# Designing a nanobody against a Rhodospirillales hemerythrin-like domain-containing protein

Target sequence: MPIHWRDAMSVGNEMIDEDHKKLFLLVNLYEGAIAKHNLFELKVAFQGLMEYTAQHFEREEKLQSAICMPGASGHRQEHRELVSRLENFNRTLNDASQPRISIEVASKFLHDWIVSHVLKSDMKMRPLLTGTPR

Starting nanobody, numbered sequentially along the chain: QVQLQESGGGLVQAGGSLRLSCAASGSIIEKYASGWYRQAPGKQRELVAAINTLGIKYYANSVKGRFTISRDNAANTVYLQMNSLKPEDTAVYYCNVQAPGSSDNEDSYWGQGTQVTVSS

Modelled complex:
């Protein structure tokens, strides 16, 4: 099931918000490749998602440093954990010795993966970027 | 019916460059995902590089930084620029195009293959 951007997801920074919109697109492409069992599309979508995720995390970490965000080092650790979780998921998905993951399980994993980053972790920046207490 | 014509293969010394071309019949390269596979003797065919309809690119780890996939929609052609070639790049290279959203067995078209040989 595709993930759709909603304005309530804004962290108050145009660069990061555009990154999040692009991440939703890339997650949706990866989910679609899983549903079709298309190895070619799976390889393209996963590499695109991983590369963009790394670029986004770098931009976000630079922003957090520039605004002196409390907890920035913990946030960098969360980024490493998110990357590891996505890599492990992809490895399991491609492991022929394992039962095939259903599209429902895959969709839930991907939604939880992106939501935990966008809505739970990155929303903590909003008060510093907009002056709105949270 | 999609027909693919590959060219650009040949013999080159290590460190050299080659550019592979895959010309497709009809105006389909813009609307189809395109990729290059290779198969060396005794090895499985592997996806080397790909570009989907959104322009997202894939490269196998063994060729990242050395190979570049590109397309020219006006010429209905996809290219593989291969730089800094190594003997382990020796293989038959195959062009492949796929309709978006197809399964592996649907609307997938292959070229005849072109030999690339890299001498040490």

All structures and effects on binding described here come from computation, and none has been measured.

## CDR3 and the loop around target Asn38

How does the starting nanobody respond to Lys57Thr/Asp104Glu?

This mutant is predicted to weaken binding. In CDR3, Asp104 rests against target Asn38 and hydrogen-bonds to the backbone of target Leu39, whereas the longer Glu104 forms a salt bridge with target Arg100. CDR2 position 57 only grazes the target either way. Binder Asn52 and Asn96 gain contacts, but Leu54, Gly101 and Ser102 lose theirs, which may outweigh the gains. The starting design remains the reference.

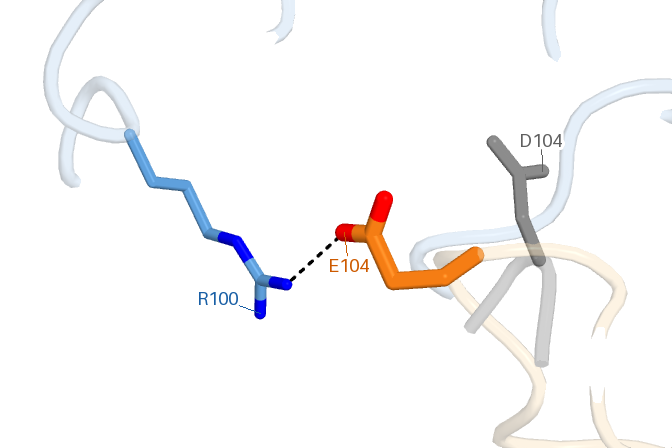
Asp104Glu near target Arg100, with the old side chain in gray, the new one in orange and target residues in blue. These views use one predicted model apiece and draw its polar contacts as dashes; only those that persist from model to model count as bonds in the text.

What happens with Asp104Tyr alone?

Predicted binding weakens. Tyr104 finds no lasting partner, and the backbone hydrogen bonds from binder Gly101 to target Glu41 and binder Ser102 to target Asn38 disappear, although binder Asn96 gains packing on target Phe40. The bulky ring probably cannot hold the loop as aspartate does.

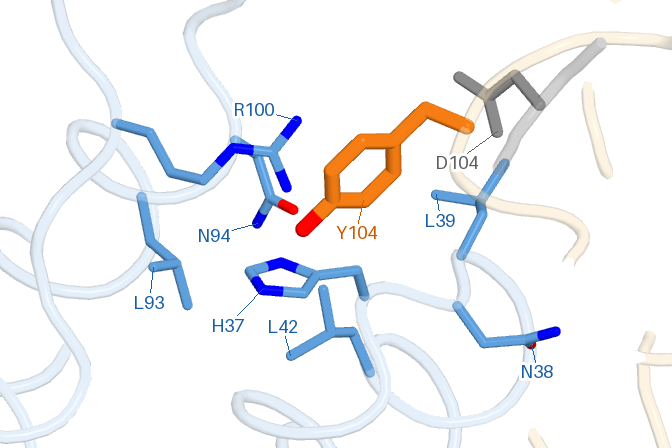
Asp104Tyr beside target His37, Asn38 and Leu39.

What does Gly101Tyr do in the same loop?

It is predicted to weaken binding. Tyr101 leans on target Lys36 but gives up glycine's bond to target Glu41. Binder Ser102 and Asp104 also let go, while Ala99 and Asn96 pick up contacts. Glycine allows backbone angles that other residues resist, so the loop may rely on that freedom.

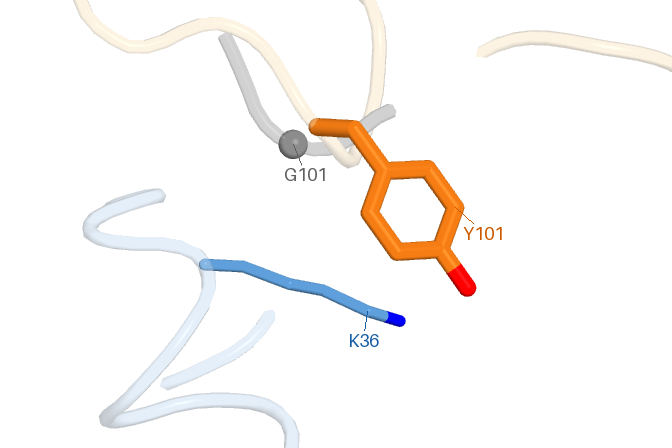
Gly101Tyr with target Lys36.

How does Gln98Asp/Asp104Thr fare?

The pair is predicted to weaken binding greatly, and the mutant cannot be placed reliably on the target. In the reference, CDR3's Gln98 hydrogen-bonds to target Asn38 and lies against target Phe40. A shorter, charged aspartate may do neither, but the loss of Asp104 could also be responsible.

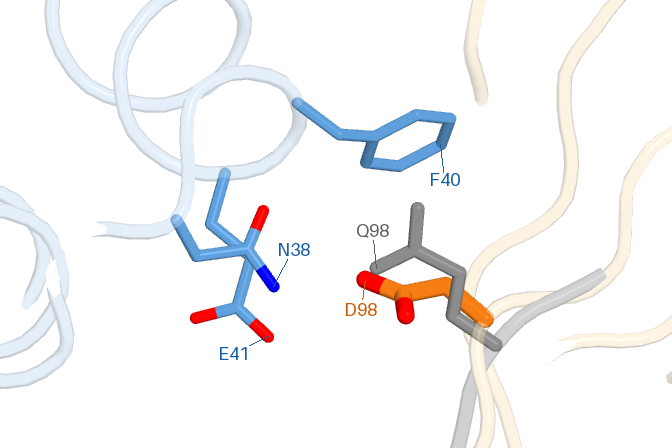
Gln98Asp overlaid on the reference pose, near target Asn38, Phe40 and Glu41.

What is the effect of Ser102Leu?

This replacement is predicted to strengthen binding, and the mutant becomes the reference. The contacts do not explain why. Leu102 makes no consistent contact, serine's backbone bond to target Asn38 is gone, and binder Gly101 and Asp104 lose their hydrogen bonds too.

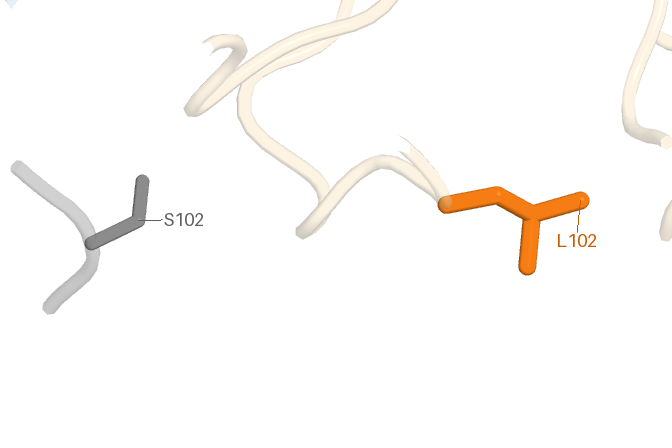
Ser102Leu, with no target residue close enough to be drawn.

## CDR2, CDR1 and the target's helices

With Leu102 in place, what comes of Tyr58Gln/Tyr59His?

Binding is predicted to weaken sharply, with no trustworthy pose. In the reference, CDR2's Tyr58 spreads across target Lys43, Val44 and Gln47, while Tyr59 bonds to Gln47 through its backbone. Because a backbone bond needs no particular side chain, losing the broad ring at 58 is the likelier cause, though the two replacements are not separated.

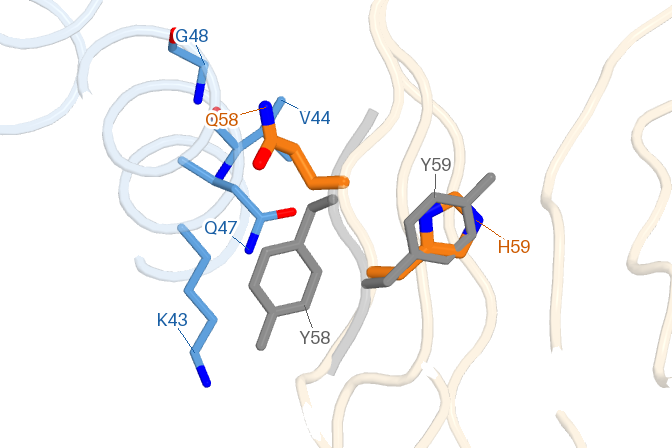
Tyr58Gln/Tyr59His overlaid on the reference pose, by target Lys43, Val44 and Gln47.

Where does Leu54Tyr/Leu102Thr lead?

The mutant is predicted to strengthen binding, so both replacements pass into the reference. In CDR2, Leu54 packs against target Leu29, and the larger Tyr54 reaches target Leu25 as well. Thr102, like leucine, has no stable partner. Fuller coverage of the hydrophobic patch is a plausible explanation, but neither replacement is tried alone.

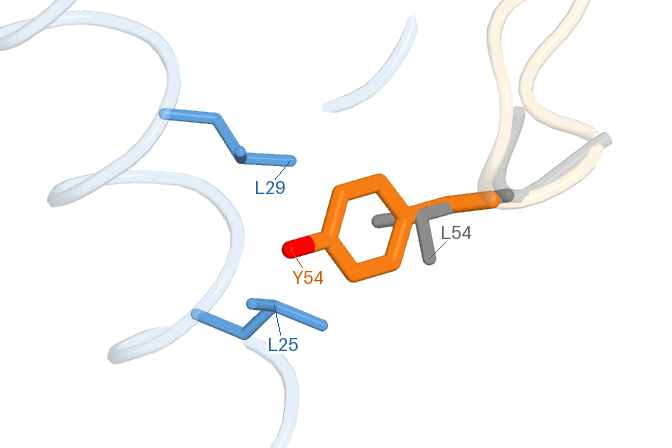
Leu54Tyr with target Leu25 and Leu29.

What follows from Ala33Ile/Asn52Glu?

A large weakening of binding is predicted, and no dependable complex emerges. In the reference, Ala33 of CDR1 sits against target Phe40, and Asn52 of CDR2 against target Val44. Branched isoleucine might crowd Phe40, or glutamate might put an unwelcome charge near Val44 and the target's acidic Glu41.

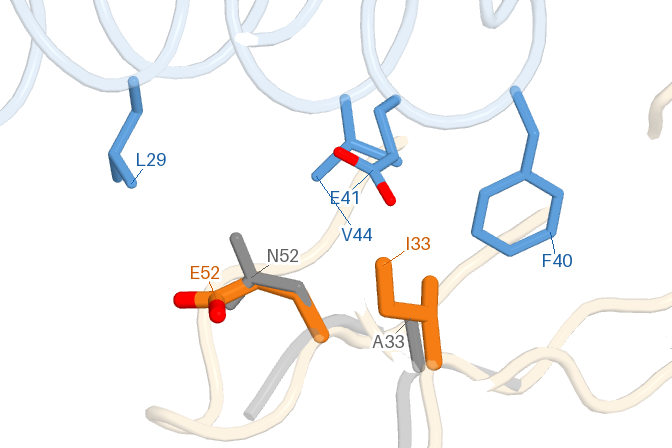
Ala33Ile/Asn52Glu overlaid on the reference pose, among target Leu29, Phe40, Glu41 and Val44.

## The CDR3 tip and the face around target Val44

How is Ser103Tyr received at the tip of CDR3?

It is predicted to weaken binding severely. Ser103 only brushes target Lys36, whereas Tyr103 settles against target His37, and the binder's framework Leu47 loses contact with target Lys43. Such modest changes do not account for the size of the drop.

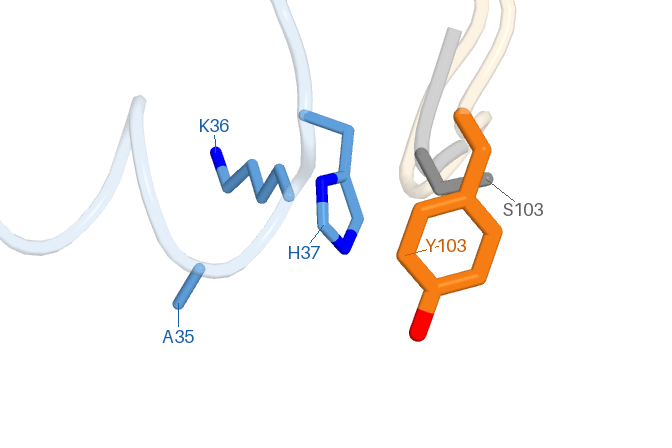
Ser103Tyr near target Ala35, Lys36 and His37.

What about Tyr58Glu/Asp104Asn?

Predicted binding weakens greatly, and the nanobody's position becomes uncertain. Binder Asp104 by now merely skims target Lys36 and His37, while Tyr58 still covers target Lys43, Val44 and Gln47. Glutamate might seem a natural partner for Lys43, but it probably cannot replace the ring's packing. A contribution from Asn104 cannot be excluded.

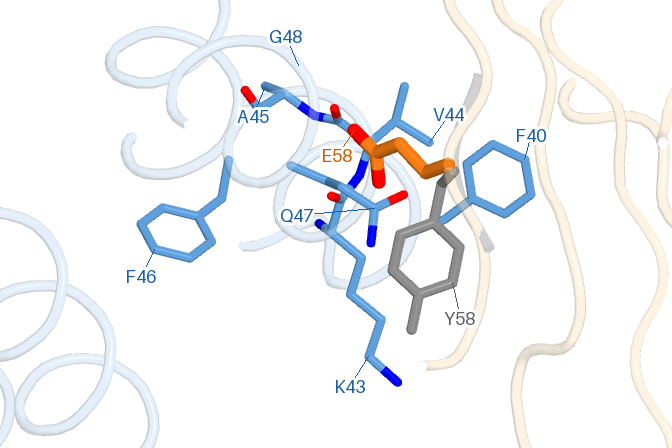
Tyr58Glu overlaid on the reference pose, facing target Lys43, Val44 and Gln47.

And how does the combination Tyr58Glu/Gln98Phe behave?

This too is predicted to weaken binding markedly, leaving no credible pose. Phenylalanine could in principle stack against target Phe40, but it cannot make Gln98's side-chain hydrogen bond to target Asn38. With Tyr58 also removed, the damage cannot be assigned to either site.

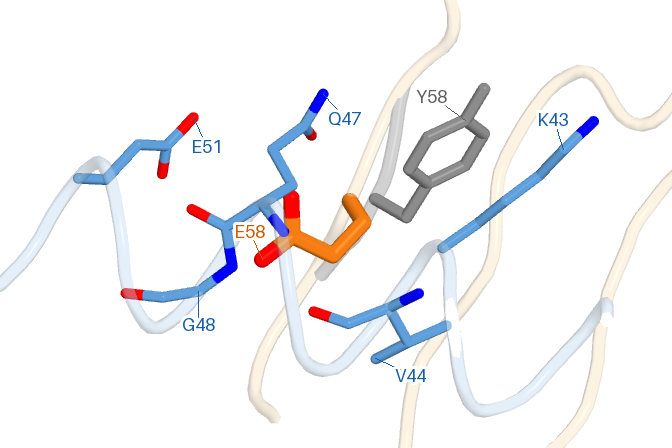
Tyr58Glu in this second pairing, overlaid on the reference pose near target Lys43, Val44, Gln47 and Glu51.

What does Ser34Trp/Tyr58Asp bring?

The prediction is much weaker binding, again without a settled pose. Ser34 in CDR1 has only a glancing contact with target Phe40, and tryptophan may simply not fit there. Aspartate at 58 offers little surface to target Val44. Every mutant lacking Tyr58 fares badly, which suggests the ring matters, although each carries a second replacement.

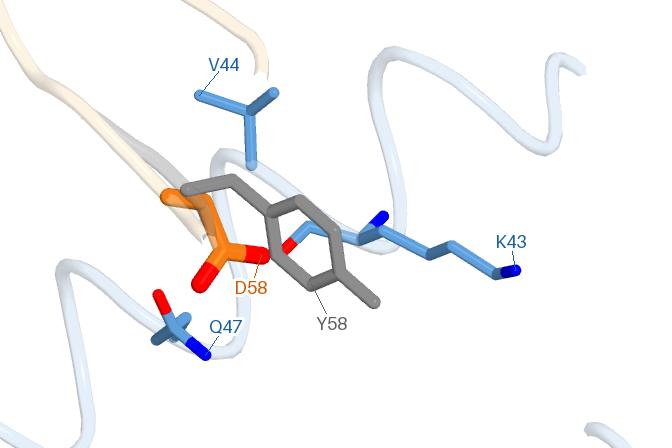
Tyr58Asp overlaid on the reference pose, beside target Lys43, Val44 and Gln47.

## Polar contacts around target Glu41, Lys36 and Gln47

How does Ala33Asn/Thr102Ile compare with the reference?

It is predicted to strengthen binding and becomes the new reference. Asn33 keeps alanine's packing on target Phe40 and adds a hydrogen bond to target Glu41, a natural acceptor for its amide. Unlike Thr102, Ile102 bonds to target Asn38 through its backbone, and binder Gly101 regains its bond to Glu41. This polar network probably helps, though the credit cannot be divided between the replacements.

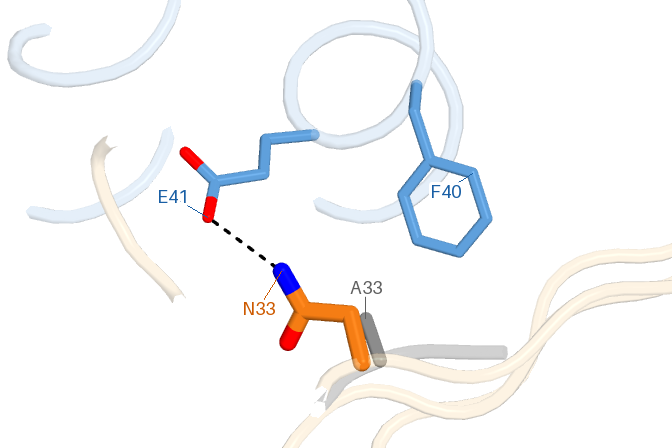
Ala33Asn with target Phe40 and Glu41.

What changes with Ser103Arg?

Predicted binding stays about the same, so serine is kept. In this reference Ser103 lies against target Lys36. Arginine does too, but brings its positive charge close to the lysine's, so any added packing may be offset by repulsion. Its tolerance suggests that size alone does not explain the Tyr103 result.

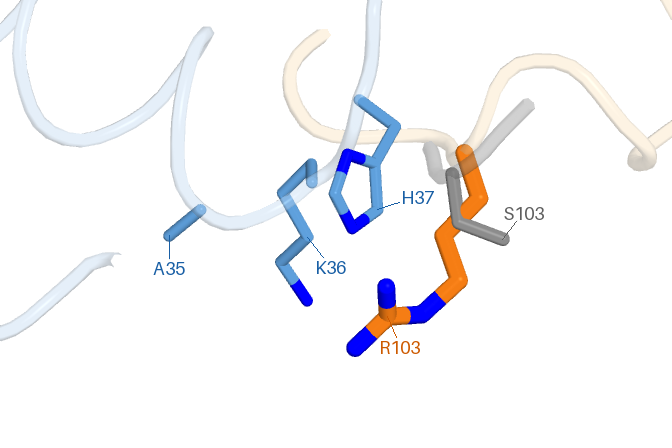
Ser103Arg near target Ala35, Lys36 and His37.

How does Gln98Tyr/Ser103Asp turn out?

The pair is predicted to weaken binding substantially, and its placement is unreliable. Asp103 could in principle attract target Lys36, but any such benefit is not enough. Tyrosine may be too bulky and rigid to copy Gln98's contacts with target Asn38 and Phe40. All the Gln98 mutants fare poorly, though none isolates that position.

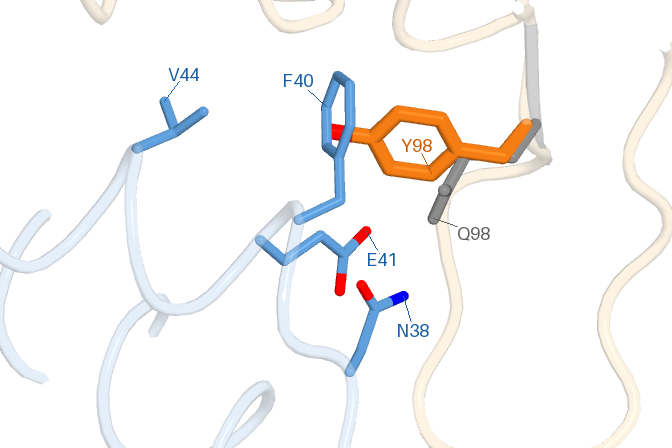
Gln98Tyr overlaid on the reference pose, near target Asn38, Phe40, Glu41 and Val44.

What is the result of Tyr59Phe?

Binding is predicted to be essentially unchanged, and the reference keeps tyrosine. Phe59 preserves the backbone hydrogen bond to target Gln47, so the hydroxyl appears dispensable.

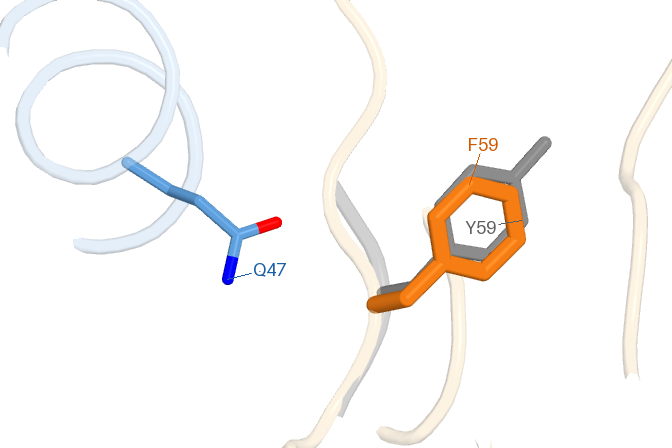
Tyr59Phe with target Gln47.

## What this target wants from a binder

The best design carries Ala33Asn/Leu54Tyr/Ser102Ile relative to the start. It has a confidently modelled interface and is predicted to bind far more strongly than the starting nanobody.

Its sequence: QVQLQESGGGLVQAGGSLRLSCAASGSIIEKYNSGWYRQAPGKQRELVAAINTYGIKYYANSVKGRFTISRDNAANTVYLQMNSLKPEDTAVYYCNVQAPGISDNEDSYWGQGTQVTVSS

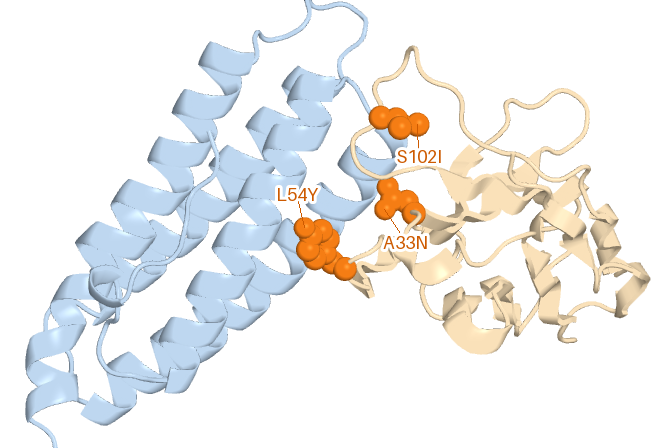
The whole final complex, with the target in pale blue, the binder in pale orange and the side chains that differ from the start as orange spheres.

The predictions favor a binder that surrounds target Phe40, here with Asn33, Tyr37, Leu47, Ala50 and Gln98. Amides suit binder positions 33 and 98, where they combine that packing with hydrogen bonds to target Glu41 and Asn38, respectively.

Along the target's helices, the favored design offers broad, uncharged side chains. Binder Tyr58 covers Lys43, Val44 and Gln47, Tyr54 covers Leu25 and Leu29, and Ile56 meets Leu26 and Val44, with Asn52 also against Val44. Binder position 59 bonds through its backbone and accepts either tyrosine or phenylalanine, while framework Lys64 pairs with target Glu51.

CDR3 works largely through its backbone. The predictions favor glycine at 101, isoleucine at 102 alongside Asn33, serine or arginine at 103, and aspartate at 104, which ends up against target Lys36 and His37.

They disfavor tyrosine at binder positions 101, 103 and 104. On the less certain evidence of paired replacements, they also argue against replacing Gln98, trading Tyr58 for a smaller polar or acidic residue, or combining Ile33 with Glu52.